# Substitutions in an antibody Fv against the ribonuclease P protein component

The target is the ribonuclease P protein component from Candidatus Wolfebacteria: MLQKFFRLPIQEWMKDKKSKTIAIKGNFFIVRKRENGKNFSRFGVLASAKVFRGAVKRNRIKRKIFEAIRVSGLCQIPGKDILISVLPVAAGLPEEKIMESLPIILEKI

The starting Fv, numbered sequentially along each chain, is: VH: EVKLLESGGGLVKPGGSLKLSCTASGINFAYYAISWVRQIPEKRLEWVASIYFKGYTNYPDSVAGRFTISRDNVRNILYLQMSSLRSEDTALYYCARVDDFDYWGQGTLVTVSS VL: DIVMTQAAFSNPVTLGTSASISCRSTKSLSDEDREMRLYWYLQKPGQSPQLLIYQLSNRASGVPNRFSSSGSGTDFTLRISRVEAEDVGVYYCAQGQFPPYTFGGGTKLEIK

Co-folded model of the target and the binder:
Amino acid sequence: MLQKFFRLPIQEWMKDKKSKTIAIKGNFFIVRKRENGKNFSRFGVLASAKVFRGAVKRNRIKRKIFEAIRVSGLCQIPGKDILISVLPVAAGLPEEKIMESLPIILEKI
Amino acid sequence: EVKLLESGGGLVKPGGSLKLSCTASGINFAYYAISWVRQIPEKRLEWVASIYFKGYTNYPDSVAGRFTISRDNVRNILYLQMSSLRSEDTALYYCARVDDFDYWGQGTLVTVSS
Amino acid sequence: DIVMTQAAFSNPVTLGTSASISCRSTKSLSDEDREMRLYWYLQKPGQSPQLLIYQLSNRASGVPNRFSSSGSGTDFTLRISRVEAEDVGVYYCAQGQFPPYTFGGGTKLEIK
């Protein structure tokens, strides 16, 4: 599980209307990135109830995404705040299919 | 089950070069942070290199410029190219997974001696 | 670089009693609002190191609950309740809070 230190404070992200944001869209994810000026990167994950009906499923996919980020070492790359959102087109798909596309979008960060 | 196996150690003279390998099963190296950690003969452990997803690498000052970590994602092999070797590089070299080093190989012995 | 200091030997313990192994860092690892990246490893005779404790107090998979770790600032302790014969080995602390990763010199657990 990714340490809280490397997790993006999503509420603060949403309040910030001034930072330049670059969006990258993949098959099942959209990734939004900003520069953070730190010696490391932070990651947030959005999985809405519109995509995942049950809270258990939402929390499970979030944990899988955070674990993939943790084991990749991506937080050791400096300078980026990254928000990963699961797109509505992923609704109803097996988690394995959704997770298979994650490395593809992460390569574009 | 994750298994890591190092190879390529041996005896080399100071100033020489050696390339270590780490093979893996149960893990796809391309998606994980993987590191080399060495154990000096007095049993002290020292981190020597990491490679992350997207190929970002990191080294301590003691080996920076002399050692190069790399990997072959097709063959699932991690490498450590060592050059300008010194006697203080003599150690048992392990590969280890992730930044908390949750899995370790058996180690491969490098001896740098005249 | 942050130096992690351990005594080379623990006080010898009787099987079934408790042992404590200390580790000290040259810089506080609790200097910010972040989880401490303090680790403990066991190297049994003739084996590779194995992870026991990650992020200060979390036991790695398969590690018995008789192992616990605590600490703050610069002082950290691994406690082993009900020491068993298979606990013999060298215990290393390590920090990953501030680059580079650094390890303590190891503490050999001795049983009477």

All structures and binding outcomes described here are computed, and none is measured.

## Variant 1: VH Tyr31Ile

With VH Tyr31Ile, the Fv is predicted to bind more weakly than its parent, the starting design. Tyr31, in CDR-H1, rests against target Pro103, and with isoleucine the model finds no reliable binding pose. Aromatic rings pack well against proline, and a shorter, branched side chain probably cannot supply that flat face. Tyr31 stays.

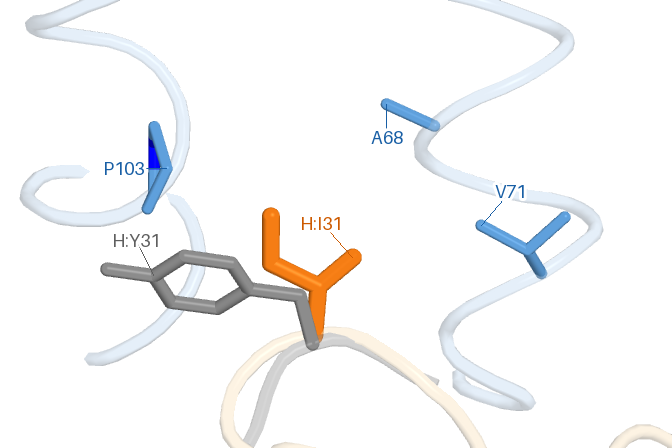
VH Tyr31Ile, with the old side chain in gray, the new one in orange, and target Ala68, Val71 and Pro103 in blue. Only one of the repeated predictions is pictured each time, with dashes for its possible hydrogen bonds; the text follows the consensus of the predictions, so the two can differ.

## Variant 2: VH Phe29Ile

VH Phe29Ile ranks above the parent in predicted binding. Neither side chain at this CDR-H1 position touches the target consistently, and VH Lys54 even loses a hydrogen bond to the backbone of target Glu107. The contacts do not explain the gain, though the loop's internal packing may have changed. This variant becomes the parent.

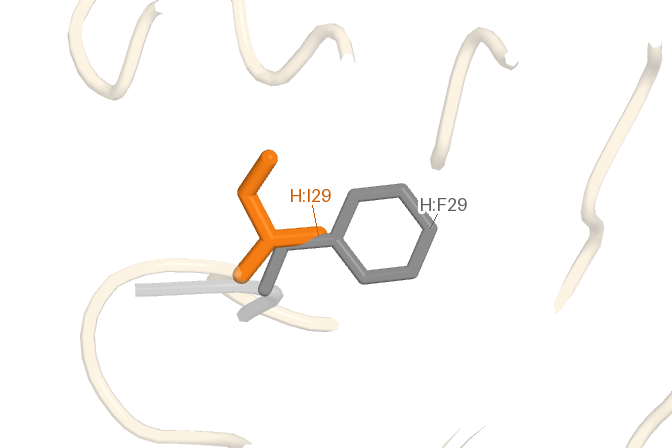
VH Phe29Ile, with no target residue near enough to be drawn.

## Variant 3: VH Tyr56Phe

If VH Tyr56Phe is introduced, binding is expected to stay about the same. Both rings, in CDR-H2, lie against Ile77 in a target loop. Phenylalanine lacks only the hydroxyl, so that group seems to add little to this hydrophobic contact. The parent keeps its tyrosine.

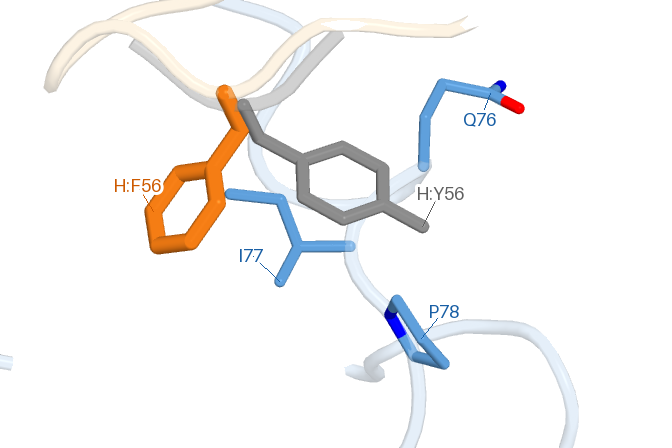
VH Tyr56Phe beside target Gln76, Ile77 and Pro78.

## Variant 4: VH Tyr32Lys

In terms of predicted binding, VH Tyr32Lys makes the Fv inferior to the parent. Tyr32, in CDR-H1, covers Val71 on a target helix, whereas the lysine variant cannot be placed with confidence. A flexible, charged side chain is presumably a poor partner for nonpolar valine. The substitution is dropped.

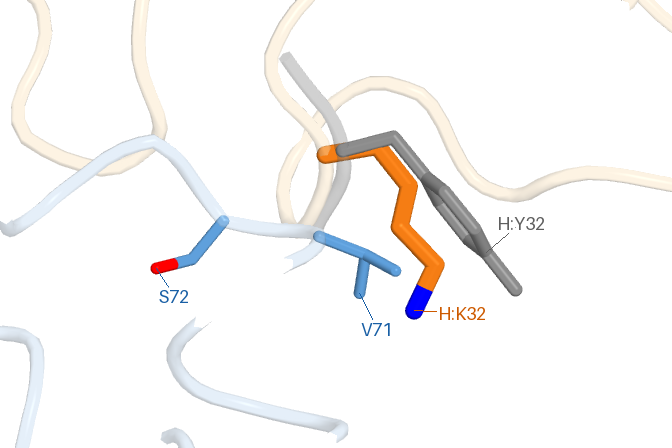
VH Tyr32Lys near target Val71 and Ser72.

## Variant 5: VL Tyr101Ile

The Fv carrying VL Tyr101Ile is modelled as binding more strongly than the parent. This CDR-L3 position makes no lasting contact with the target before or after, so the contacts leave the improvement unexplained. Ile101 joins VH Ile29 in the new parent.

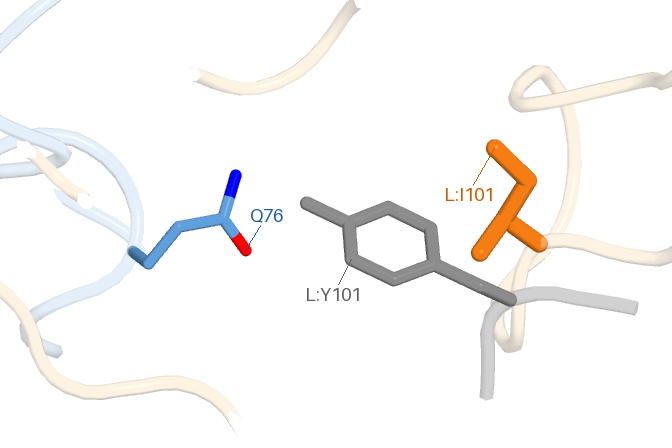
VL Tyr101Ile with target Gln76.

## Variant 6: VH Ala33Gly, VL Arg37Tyr and VL Gly96Ala

With VH Ala33Gly, VL Arg37Tyr and VL Gly96Ala together, predicted binding ranks far below the parent's. In the parent, VH Ala33 in CDR-H1 forms a backbone-to-backbone hydrogen bond with target Val71, VL Arg37 in CDR-L1 lies against target Gln3, and VL Gly96 in CDR-L3 has no consistent contact. The variant has no dependable pose, and this result alone cannot say which substitution is responsible. None is kept.

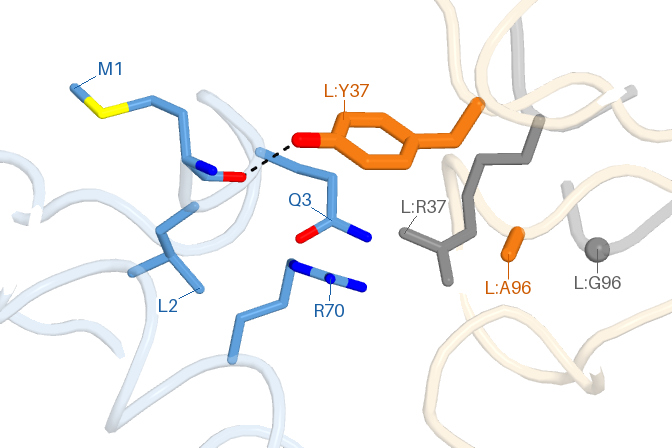
VL Arg37Tyr and VL Gly96Ala with target Met1, Leu2, Gln3 and Arg70.

## Variant 7: VH Tyr56Gly

Introducing VH Tyr56Gly is expected to weaken binding. Glycine has no side chain, and the CDR-H2 contact with target Ile77 disappears from this position. Since phenylalanine is tolerated here, the ring appears to be the useful part of tyrosine. The parent is unchanged.

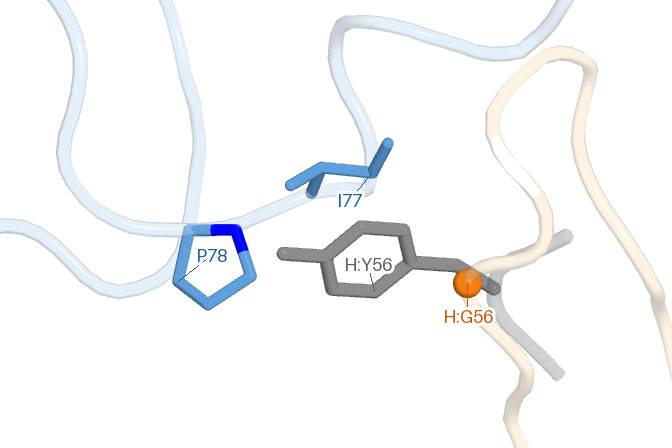
VH Tyr56Gly near target Ile77 and Pro78.

## Variant 8: VH Val98Tyr

For computed binding, VH Val98Tyr leaves the Fv worse off than the parent. Val98, in CDR-H3, meets target Val71. Tyrosine instead reaches target Gly73 and Gln76 and hydrogen bonds to the latter. These new contacts apparently do not repay the loss of a compact hydrophobic pairing, and Val98 stays.

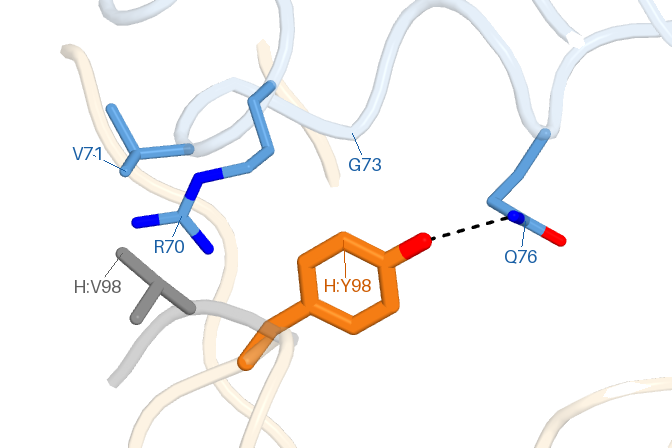
VH Val98Tyr among target Arg70, Val71, Gly73 and Gln76.

## Variant 9: VH Phe53Leu, VL Glu32Asp and VL Gln97Leu

The Fv with VH Phe53Leu, VL Glu32Asp and VL Gln97Leu is predicted to bind far more strongly than the parent. In CDR-H2, Leu53 keeps the main-chain hydrogen bond with target Ser72 and the packing against Ser72, Leu74 and Leu106, while giving up phenylalanine's contacts with Pro103 and Glu107. In CDR-L1, Asp32 just grazes target Phe5, where glutamate has no regular contact.

In CDR-L3, Leu97 replaces an unengaged glutamine, settles against target Phe6 and makes a backbone hydrogen bond to target Gln76. Neighbouring VL Phe98 now meets target Phe5 and Phe40, and VL Gln55 hydrogen bonds to the backbone of target Met1. Covering those target phenylalanines with nonpolar side chains plausibly helps, but no single substitution can be credited. All three pass into the new parent.

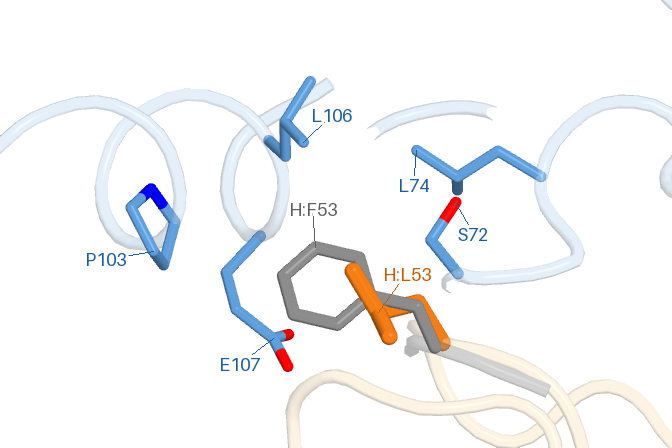
VH Phe53Leu with target Ser72, Leu74, Pro103, Leu106 and Glu107.

## Variant 10: VL Arg37Tyr

With VL Arg37Tyr alone, the Fv ranks far below the parent in modelled binding. Arg37 lies against target Gln3, and with tyrosine no clear binding arrangement emerges. A long, flexible, polar side chain may suit the target's N-terminal segment better than a rigid ring does. Arg37 is retained.

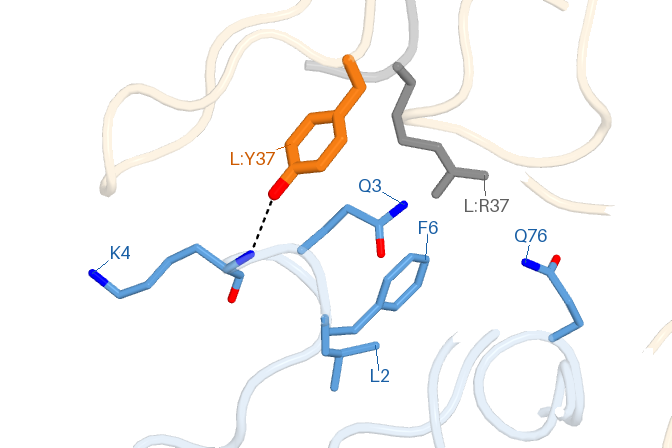
VL Arg37Tyr near target Leu2, Gln3, Lys4, Phe6 and Gln76.

## Variant 11: VH Val98Tyr

If VH Val98Tyr is introduced into the current parent, binding is predicted to weaken sharply. Tyrosine again trades target Val71 for contact with Gly73 and a hydrogen bond to Gln76. This time VL Phe98 also loses target Phe5 and Phe40, VL Gln55 loses its bond to target Met1, and VL Arg37 comes close to target Arg70, another positive charge. The bulky ring may shift the whole interface, and it is not kept.

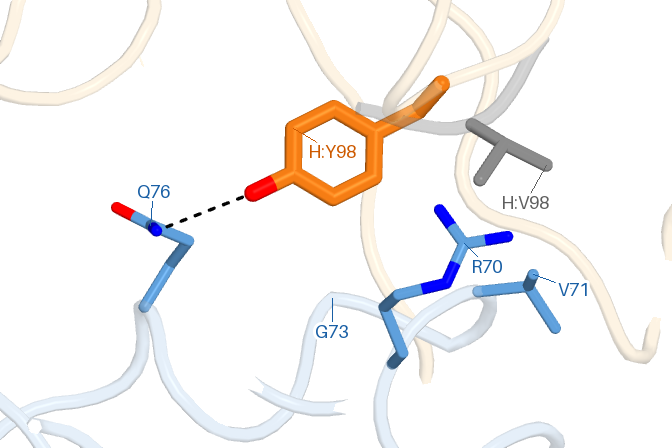
VH Val98Tyr with target Arg70, Val71, Gly73 and Gln76.

## Variant 12: VL Gly96Ala

In predicted binding, VL Gly96Ala makes the Fv inferior to the parent. Neither residue engages the target steadily. VL Glu35 gains contact with target Gln3, but VL Phe98 leaves target Phe5 and Phe40, and the bond from VL Gln55 to target Met1 breaks. Glycine perhaps permits a CDR-L3 shape that an added methyl disturbs. Gly96 remains.

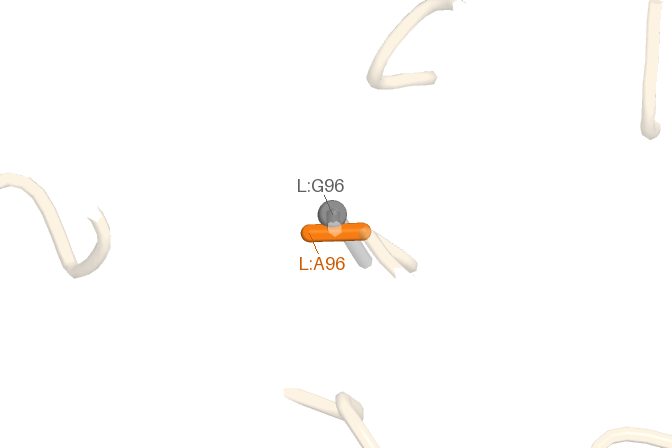
VL Gly96Ala, with no target residue close enough to appear.

## Variant 13: VH Ala33Gly

With only VH Ala33Gly, the Fv is computed to bind far more weakly than the parent. Ala33 hydrogen bonds to target Val71 through the backbone, and the glycine variant yields no trustworthy pose. Glycine could form the same bond, so the likely cause is added flexibility or the missing methyl. Ala33 stays. Each substitution from variant 6 thus lowers predicted binding by itself in this parent.

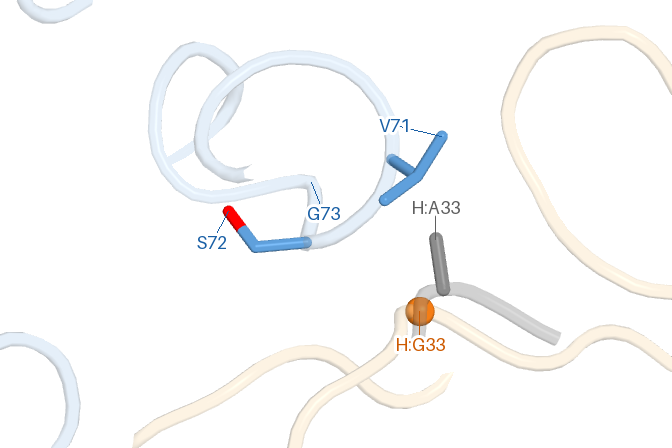
VH Ala33Gly beside target Val71, Ser72 and Gly73.

## Variant 14: VH Asp99Gly, VL Gln55Arg and VL Leu97Val

Together, VH Asp99Gly, VL Gln55Arg and VL Leu97Val rank far below the parent in predicted binding. In the parent, Asp99 in CDR-H3 forms a salt bridge with target Arg70, Gln55 in CDR-L2 engages target Met1 and Gln3, and Leu97 in CDR-L3 engages target Phe6 and Gln76. The variant's placement is uncertain. Removing an acid, adding a bulky positive group or shortening a hydrophobic side chain could each contribute, and their effects cannot be separated. All are discarded.

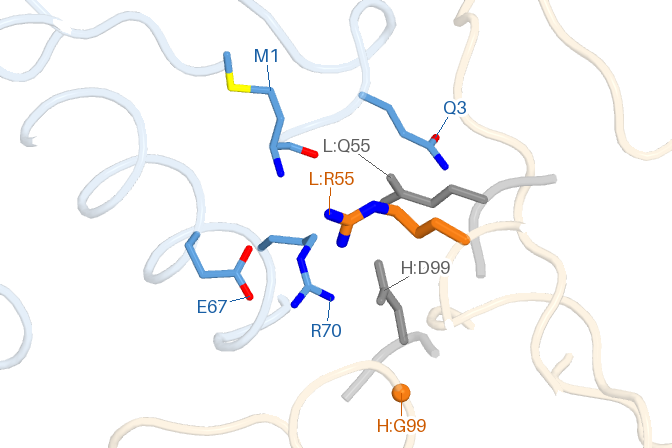
VL Gln55Arg and VH Asp99Gly with target Met1, Gln3, Glu67 and Arg70.

## Variant 15: VH Leu53Ile

If VH Leu53Ile is introduced, binding is expected to weaken greatly. Isoleucine keeps the backbone bond to target Ser72, still touches Ser72, Leu74 and Leu106, and adds Glu107, while VH Lys54 loses target Leu74. Such modest changes hardly explain so large a drop, although branching next to the backbone may strain CDR-H2. Leu53 is retained.

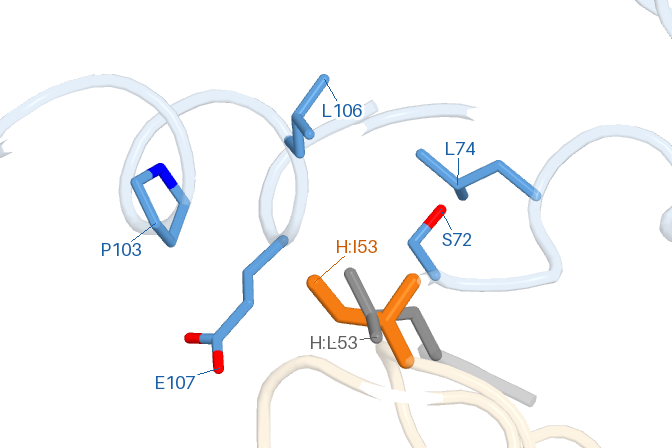
VH Leu53Ile with target Ser72, Leu74, Pro103, Leu106 and Glu107.

## The resulting Fv

The best design is variant 9, which is predicted to bind far better than the starting Fv and has a confidently modelled interface. It carries VH Phe29Ile and Phe53Leu, with VL Glu32Asp, Gln97Leu and Tyr101Ile.

Its sequence is: VH: EVKLLESGGGLVKPGGSLKLSCTASGINIAYYAISWVRQIPEKRLEWVASIYLKGYTNYPDSVAGRFTISRDNVRNILYLQMSSLRSEDTALYYCARVDDFDYWGQGTLVTVSS VL: DIVMTQAAFSNPVTLGTSASISCRSTKSLSDDDREMRLYWYLQKPGQSPQLLIYQLSNRASGVPNRFSSSGSGTDFTLRISRVEAEDVGVYYCAQGLFPPITFGGGTKLEIK

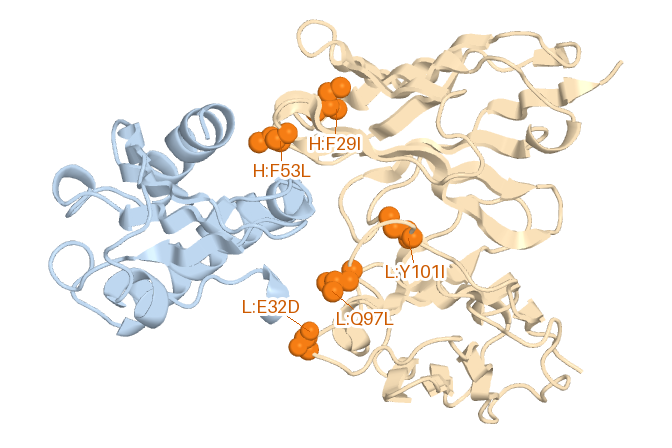
The final complex, with the target in pale blue, the Fv in pale orange and the side chains that differ from the start as orange spheres.

## What this target wants from a binder

The predictions favor close nonpolar packing around two backbone hydrogen bonds, from VH Ala33 to target Val71 and from VH Leu53 to target Ser72. In VH, they favor aromatic rings at 31, 32 and 56, against target Pro103, Val71 and Ile77 respectively, and a compact valine at 98, also against Val71. VH Asp99 and Asp100 pair with target Arg70, while VH Tyr52 and Lys54 add packing, although none of these four is tested alone.

In VL, the favored design presents polar Arg37 and Gln55 to target Gln3, and hydrophobic Leu97 and Phe98 to the patch of target Phe5, Phe6 and Phe40. The predictions also prefer VH Ile29, VL Ile101 and VL Gly96, so positions without steady contacts deserve attention.

They disfavor glycine at VH 33 or 56, isoleucine at VH 31 or 53, lysine at VH 32, tyrosine at VH 98 or VL 37, and alanine at VL 96. Side-chain shape appears to matter more than simply touching more of the target.